# A nanobody against a phage tail assembly protein

The surface this nanobody covers is a patchwork of strands, loops and short helices on a phage tail assembly protein from Enterobacteriaceae. It mixes greasy methionines with arginines and exposed backbone.

Target sequence: MNKENVVTLDKPVVRGEQIIDQVTLMKPTAGTLRGVSLAAVANAEVDALIKVLPRMTAPMLTEQELAALELPDLVALAGKVVGFLSPSSAQ

Starting nanobody: QVQLVESGGGVVQAGGSLRLSCAASGSSFSILQDAWYRQAPGNVRRLVAAINLVDGDINYEDSVRGRFTISRDNAENTVSLQMNSLKPEDTAIYYCNVQYQDRWLGPIGSSWGQGTQVTVSS

Modelled complex:
């Protein structure tokens, strides 16, 4: 079932014996973006995404894990992040 | 590894309250994120609430905001979910989940509880 805030990873993140194949994107506040350029997030810049996504994911993904994602999975996460910047996504 | 034991589920009338608890045990670890998920029949498991312990941020699914409160007892290494104003739509198996790190700067781990049933009758 596709909820707007859930991403299924094509290549799951593996932590020893644990597998993370679905990640929920939590709604950010301004505090979530502190220390990161809003414009960089809005433009889906990779460095900005890697910095904010640990604050917005459950299960929490680390910067190291995010840097190792295959590009389709990163793009899926980026789409959710950028989507939160639109007022219509709140509906 | 961190092992989780959930408790506090049960059957309650609509409008009632329940408190779920999840106790974490294991050798030397630090919790990075506590979370509660739920899974209704025929649906996927979905996030209900989370605490990011690195920065202290707390997040809720929109449908439970204002009714549910996630909290943590650091001395008991226990996360709780206080569920007030319960609705039949809240009926699900509730799972606790933690992301943790060995105090030796080891790899980050993830653990799930066994699940506890919550049933809200109308």
């Amino acid at each position: 079932m596709n909820k707007e805030n859930v991403v299924t990873l094509d290549k799951p993140v593996v932590r020893g014996e644990q597998i993370i194949d679905q990640v929920t994107l939590m709604k950010p506040t301004a505090g979530t973006l502190r220390g990161v350029s809003l414009a960089a997030v809005a433009n889906a810049e990779v460095d900005a995404l890697i910095k904010v996504l640990p604050r917005m994911t459950a299960p929490m993904l680390t910067e190291q894990e995010l840097a190792a994602l295959e590009l389709p999975d990163l793009v899926a996460l980026a789409g959710k992040v950028v989507g939160f910047l639109s007022p219509s996504s709140a509906q | 590894q961190v092992q989780l034991v959930e408790s506090g589920g049960g059957v309650v009338q609509a409008g009632g309250s329940l408190r779920l608890s999840c106790a974490a045990s294991g050798s030397s670890f630090s919790i990075l994120q506590d979370a509660w998920y739920r899974q209704a029949p025929g649906n996927v498991r979905r996030l209900v609430a989370a605490i990011n312990l690195v920065d202290g941020d707390i997040n809720y699914e929109d449908s439970v905001r204002g009714r549910f409160t996630i909290s943590r007892d650091n001395a008991e290494n226990t996360v709780s979910l206080q569920m007030n104003s319960l609705k039949p739509e809240d009926t699900a198996i509730y799972y606790c989940n933690v992301q943790y790190q060995d105090r030796w700067l080891g790899p980050i781990g993830s653990s799930w509880g066994q699940g506890t049933q919550v049933t809200v009758s109308s």

All structures and outcomes here are computed, not measured. Nanobody residues are numbered sequentially, without an antibody scheme. Every mutation is in the nanobody, and each design is compared with the template, the best design so far.

## Design 1

Q: Is binding impaired by glycine in place of Asp55 and leucine in place of Ile108?

A: Not at all; predicted binding is enhanced. In CDR3, Leu108 keeps isoleucine's contacts with target Arg15 and Thr62 and also reaches Glu65, while the nanobody's Ser110 now meets Arg15. In CDR2, Gly55 gives up only a glancing touch on target Arg55. Leucine's shape may fit better, though either mutation could be responsible. This becomes the template.

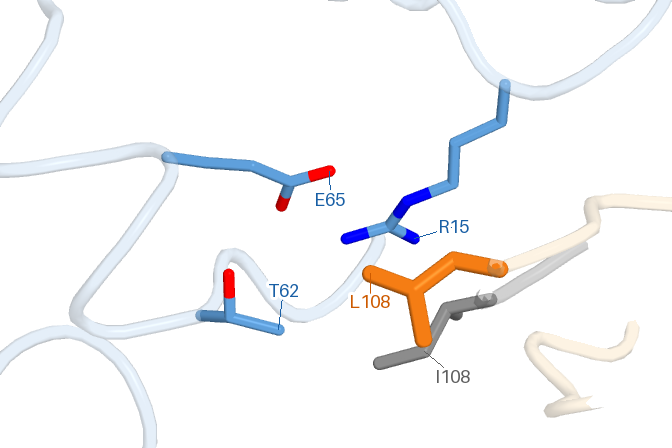
Leucine in place of Ile108 beside target Arg15, Thr62 and Glu65, with the old side chain gray, the new one orange and target residues blue. Here and below, any dashes link polar atoms that lie close in one sampled model; the description keeps to bonds found in a majority of the models.

## Design 2

Q: Might methionine in place of Leu32, with alanine in place of Leu53, weaken binding?

A: No; predicted binding is similar. Either greasy side chain at CDR1 position 32 rests on target Met60, and neither residue at CDR2 position 53 makes steady contact. Elsewhere, contacts with target Lys27 and Met60 appear and one with Arg15 goes. The template stays.

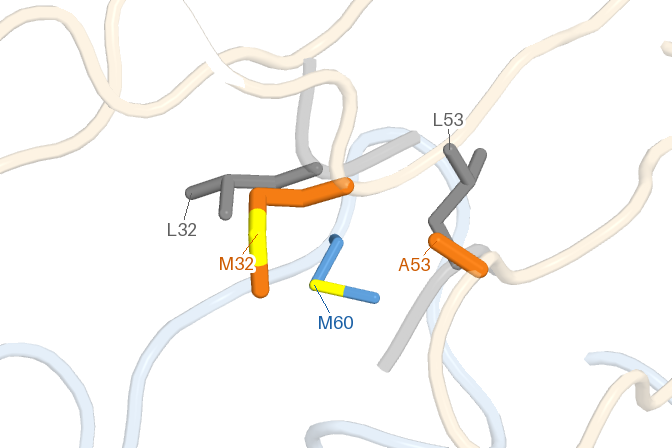
Methionine in place of Leu32 and alanine in place of Leu53, with target Met60.

## Design 3

Q: What follows from aspartate in place of Asn97 and lysine in place of Ser110?

A: Probably much weaker engagement, with no reliable pose predicted. In the template's CDR3, Asn97 grazes target Pro59, and Ser110 lies against Arg15 and Gln18. Lysine may be repelled by that arginine, while aspartate could be costly to bury.

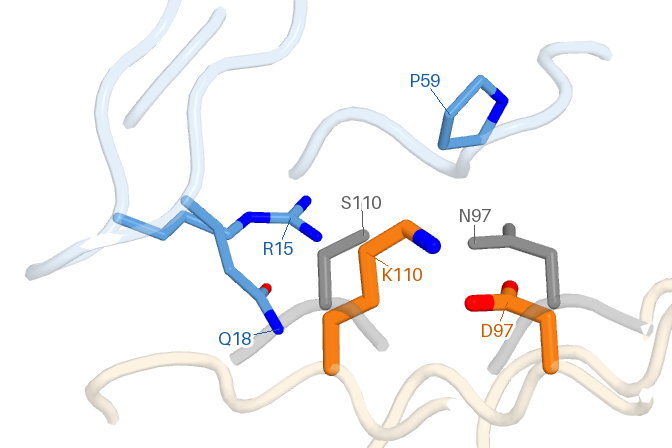
Lysine in place of Ser110 and aspartate in place of Asn97, with target Arg15, Gln18 and Pro59.

## Design 4

Q: Before I order aspartate in place of both Leu108 and Gly109, does it hurt binding?

A: Yes, predicted binding suffers badly, and the pose becomes uncertain. Acids might seem to suit target Arg15, which Gly109 brushes. But losing leucine's packing and putting negative charge near target Glu65 may outweigh any attraction.

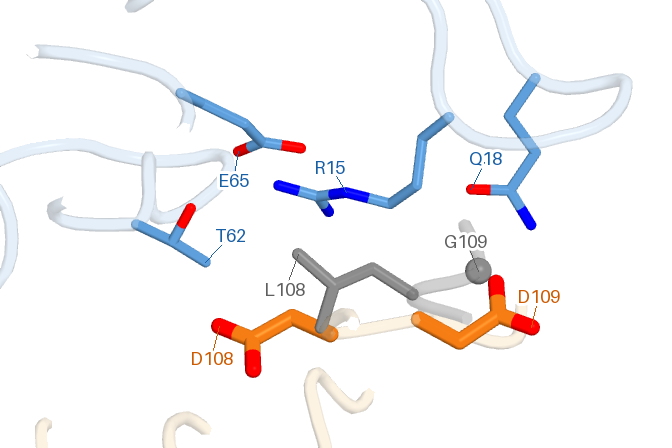
Aspartate in place of Leu108 and Gly109, with target Arg15, Gln18, Thr62 and Glu65.

## Design 5

Q: Does threonine in place of Gln33, with tryptophan in place of Gln99, outperform the template?

A: No, it is predicted to underperform severely, with no dependable placement. CDR1's Gln33 hydrogen-bonds to the backbone of target Thr57 and Met60, while CDR3's Gln99 bonds to Arg15 and rests on Pro59. Threonine probably lacks the reach, and tryptophan may be too bulky.

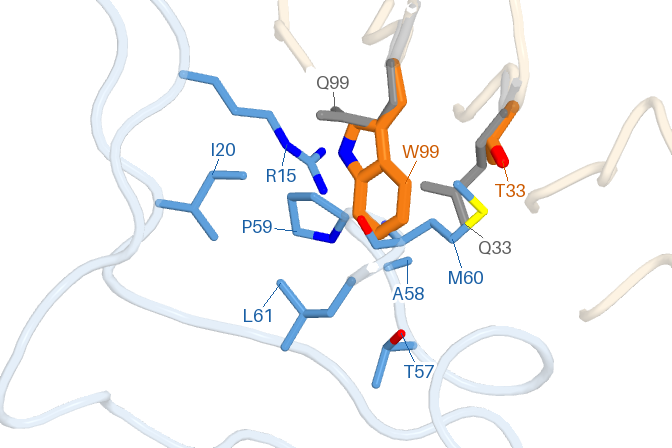
Tryptophan in place of Gln99 and threonine in place of Gln33, laid onto the template's pose near target Arg15 and Thr57 to Leu61.

## Design 6

Q: Do phenylalanine in place of Asn52 and phenylalanine in place of Ser110 impair binding?

A: Yes, heavily, in a prediction that finds no convincing pose. CDR2's Asn52 hydrogen-bonds to the backbone of target Arg55, which a phenyl ring cannot do. The second ring may crowd target Arg15 and Gln18.

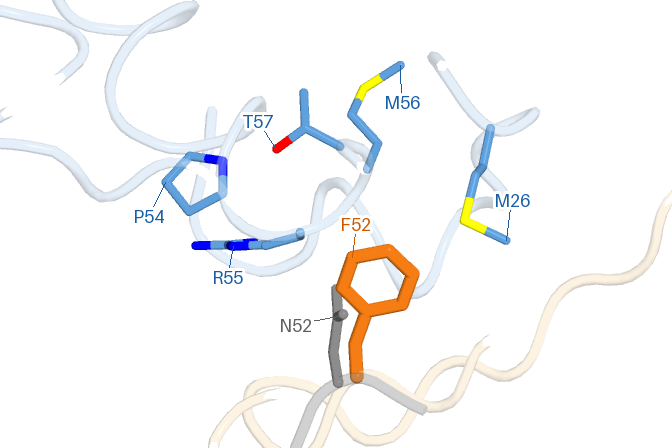
Phenylalanine in place of Asn52, with target Met26 and Pro54 to Thr57.

## Design 7

Q: Might threonine in place of Ala50, with histidine in place of Leu108, bind more poorly?

A: Yes, far poorer binding is expected, and no clear pose emerges. CDR2's Ala50 just reaches target Met26 and may have little room to grow. Histidine's polar ring may copy leucine's packing on target Arg15, Thr62 and Glu65 poorly.

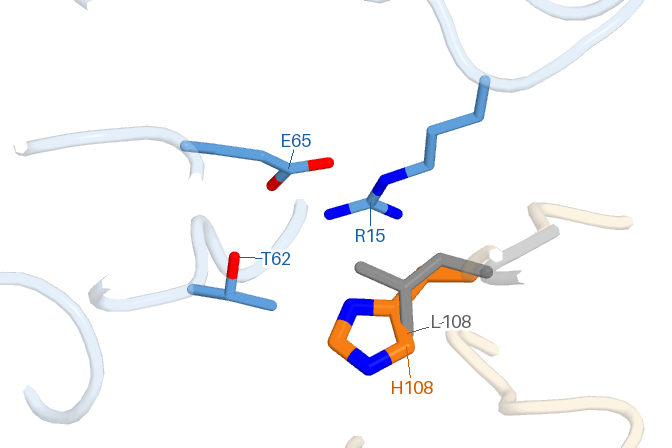
Histidine in place of Leu108, with target Arg15, Thr62 and Glu65.

## Design 8

Q: How do arginine in place of Asn59 and proline in place of Ser110 affect engagement?

A: It is probably far weaker, with no trustworthy pose. CDR2's Asn59 lies on target Met26, so arginine would bring positive charge near the target's Lys27. Proline could distort CDR3 where serine meets target Arg15 and Gln18.

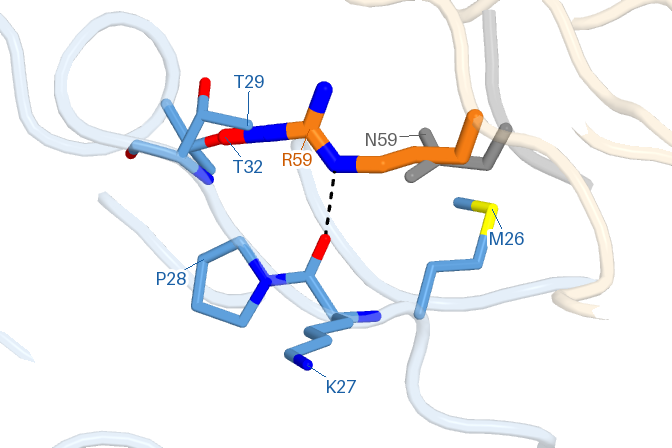
Arginine in place of Asn59, with target Met26, Lys27 and Thr32.

## Design 9

Q: Before I order tyrosine in place of Leu108 and proline in place of Gly109, is there a cost?

A: Yes, a large predicted loss of binding, with the pose unresolved. Tyrosine may overfill leucine's spot beside target Arg15 and Thr62, and proline forbids many backbone shapes that glycine allows.

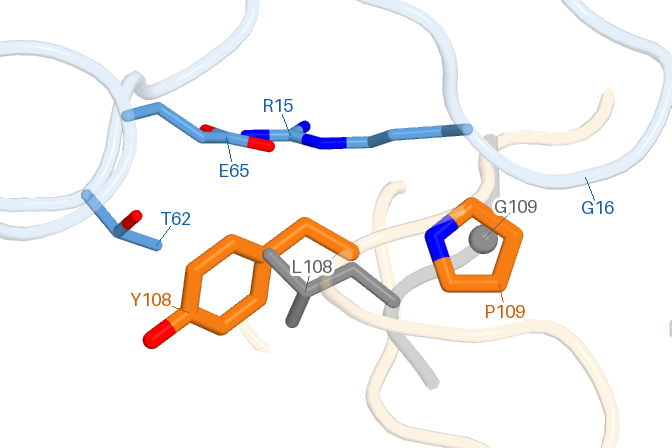
Tyrosine in place of Leu108 and proline in place of Gly109, laid onto the template's pose near target Arg15, Thr62 and Glu65.

## Design 10

Q: Does alanine in place of Asp57, with glycine in place of Asn59, beat the template?

A: No, predicted performance is on par. CDR2's position 57 still skims target Thr32 and Arg55, while Gly59 only brushes Met26. The nanobody's Asn52 gains a backbone bond to target Pro54, perhaps offsetting framework Tyr37's lost bond to target Ala58 and Ser110's lost contact with Arg15. The template stays.

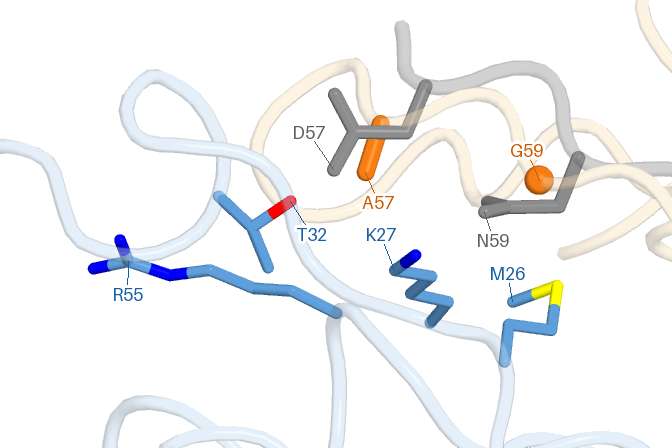
Alanine in place of Asp57 and glycine in place of Asn59, with target Met26, Lys27, Thr32 and Arg55.

## Design 11

Q: Is binding impaired by tyrosine in place of Leu108 and glutamate in place of Gly109?

A: Yes, predicted binding falls sharply, without a settled pose. An acid near target Arg15 does not rescue the tyrosine variant. As in Designs 4 and 9, leucine's packing and glycine's flexibility go together, so their costs cannot be separated.

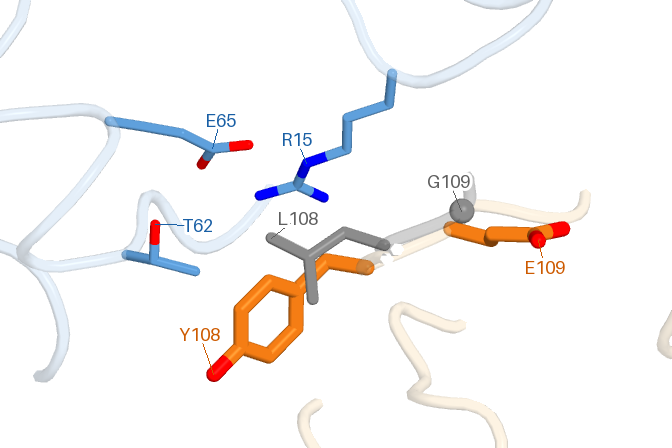
Tyrosine in place of Leu108 and glutamate in place of Gly109, with target Arg15, Thr62 and Glu65.

## Design 12

Q: Might leucine in place of Asn97, with phenylalanine in place of Ser110, weaken binding?

A: Yes, much poorer binding is expected, and the nanobody cannot be reliably placed. The ring may again crowd target Arg15 and Gln18. Asn97 hardly meets target Pro59, but could help shape CDR3.

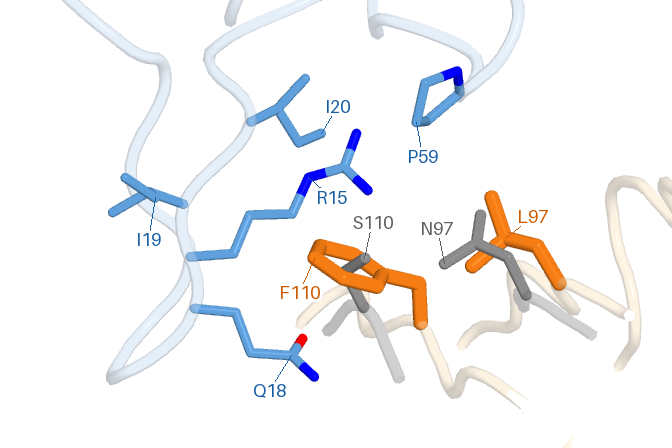
Phenylalanine in place of Ser110 and leucine in place of Asn97, with target Arg15, Gln18 and Pro59.

## Design 13

Q: What follows from arginine in place of Gly109 and alanine in place of Ser110?

A: Probably much weaker engagement. The pose shifts, and both positions leave target Arg15 and merely graze Gln18. The nanobody's Tyr37 loses its bond to target Ala58, and its Gln99 comes off target Pro59. Repulsion between the two arginines is a plausible cause.

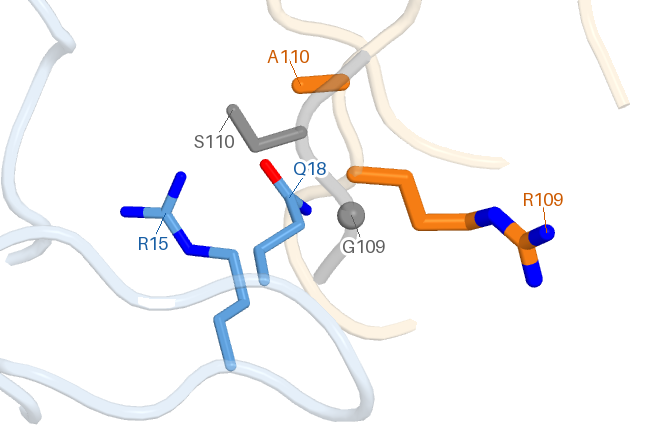
Alanine in place of Ser110 and arginine in place of Gly109, with target Arg15 and Gln18.

## Design 14

Q: Before I order threonine in place of Asn52 and lysine in place of Asn59, does binding suffer?

A: Yes, greatly, according to a prediction that yields no firm pose. Threonine may miss asparagine's bond to the backbone of target Arg55. Lysine replaces the contact on target Met26 with a long, positive side chain near Lys27, echoing Design 8.

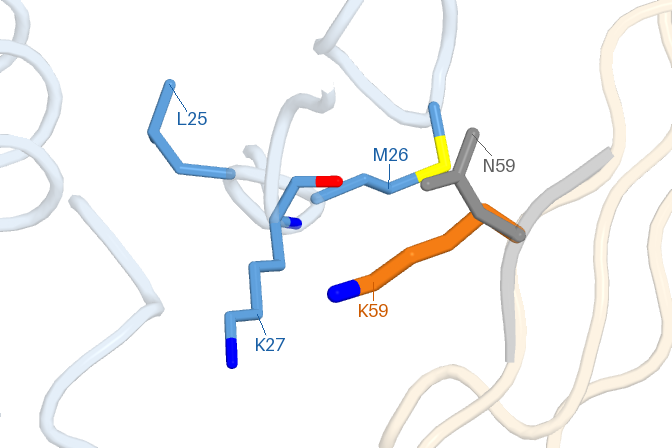
Lysine in place of Asn59, laid onto the template's pose near target Leu25, Met26 and Lys27.

## Design 15

Q: Does glycine in place of both Ala50 and Ser110 outperform the template?

A: No, predicted binding is about level. Gly50 loses a faint touch on target Met26, Gly110 only skims Gln18, and the nanobody's Tyr37 releases target Ala58. New hydrogen bonds, from Asn52 to target Pro54 and from Gln99 to target Gln18, may compensate. The template stays.

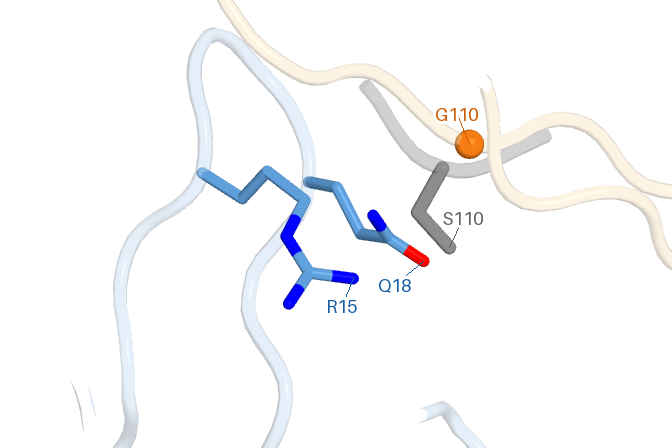
Glycine in place of Ser110, with target Arg15 and Gln18.

## Design 16

Q: Is binding impaired by isoleucine in place of Leu32 and leucine in place of Asn52?

A: Yes, predicted binding drops steeply, leaving the pose in doubt. Leucine is about asparagine's size, but its side chain cannot hydrogen-bond to the backbone of target Arg55. Isoleucine's branching may also sit awkwardly on target Met60.

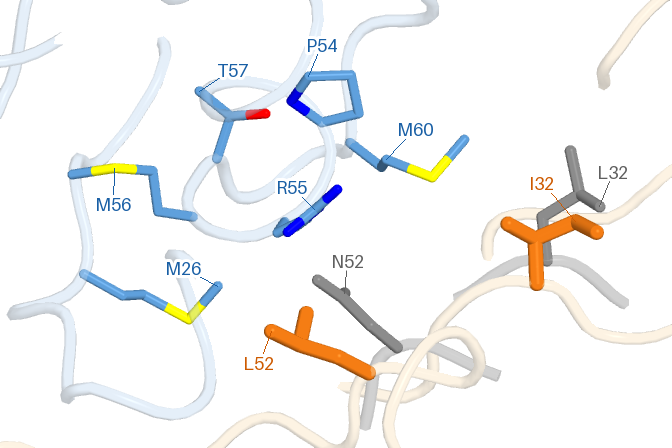
Leucine in place of Asn52 and isoleucine in place of Leu32, with target Met26, Pro54 to Thr57, and Met60.

## Design 17

Q: Might methionine in place of Leu32, with glutamine in place of Pro107, bind more poorly?

A: No; it should bind better in the prediction. Met32 rests on target Met60 as leucine does, and neither residue at CDR3 position 107 holds a steady contact, so contacts do not explain the gain. Removing proline may relax the loop. This becomes the template.

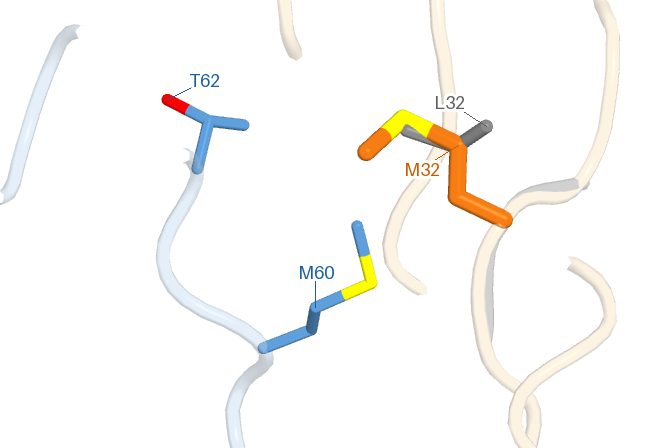
Methionine in place of Leu32, with target Met60 and Thr62.

## Design 18

Q: How do asparagine in place of Gln33 and glycine in place of Ser110 affect engagement?

A: It is probably far weaker, with no credible pose. Gly110 is tolerated in Design 15, so suspicion falls on Asn33, although the backgrounds differ. One carbon shorter than glutamine, it may fail to reach the backbone of target Thr57 and Met60.

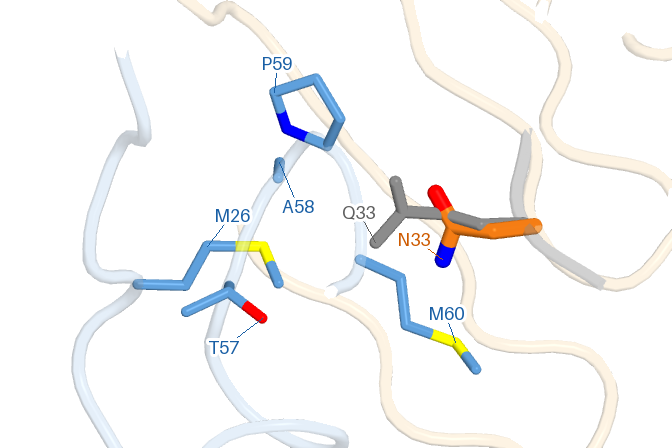
Asparagine in place of Gln33, laid onto the template's pose near target Met26 and Thr57 to Met60.

## Design 19

Q: Before I order alanine in place of Leu53 and glutamate in place of Ser110, does it hurt binding?

A: No, it is predicted to help. Glu110 hydrogen-bonds to target Gln18, though it lacks serine's packing on Arg15. Position 53 still makes no steady contact, yet CDR2's contacts change. Asp57 forms a salt bridge with target Arg34 and leans on Arg55, whose backbone now bonds to the nanobody's Asn59 instead of Asn52. Either mutation may contribute, and both are kept.

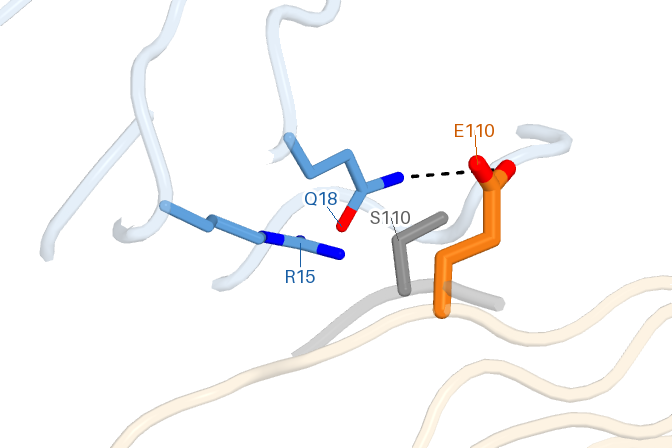
Glutamate in place of Ser110, with target Arg15 and Gln18.

## What the predictions favor

Design 19 is the best overall, carrying Met32, Ala53, Gly55, Gln107, Leu108 and Glu110. It is predicted to bind far better than the starting nanobody, with moderate confidence in its interface.

Final nanobody: QVQLVESGGGVVQAGGSLRLSCAASGSSFSIMQDAWYRQAPGNVRRLVAAINAVGGDINYEDSVRGRFTISRDNAENTVSLQMNSLKPEDTAIYYCNVQYQDRWLGQLGESWGQGTQVTVSS

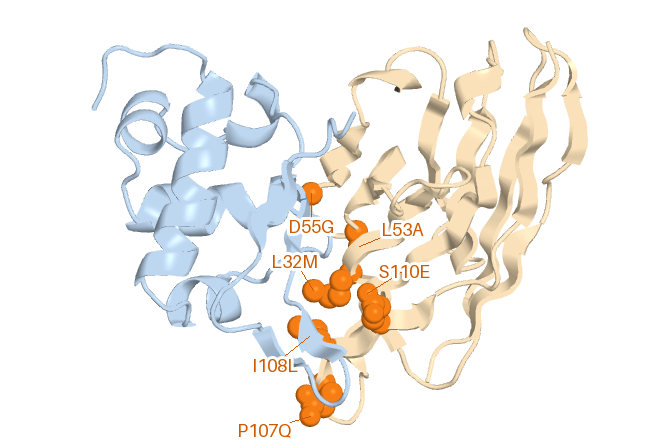
The whole final complex, with the target pale blue, the nanobody pale orange and side chains that differ from the start as orange spheres.

The predictions favor amides that reach the target's exposed backbone: Gln33 for target Thr57 and Met60, and Asn52 and Asn59 for target Pro54 and Arg55. Nonpolar contacts accompany them, with methionine or leucine at 32 on target Met60, Ala50 on target Met26, and framework Leu47 across target Thr24, Met26 and Ala58.

Around target Arg15 and Gln18, the favored CDR3 has Gln99 for hydrogen bonds, Leu108 for packing, glycine at 109 and glutamate at 110. In CDR2, Asp57 complements target Arg34.

Since mutations come in pairs, the warnings are inferences. The predictions disfavor positive charge at 59, 109 or 110, rings at 108 or 110, aspartate at 108, and replacing Gln33, Asn52, Asn97, Gln99 or Gly109.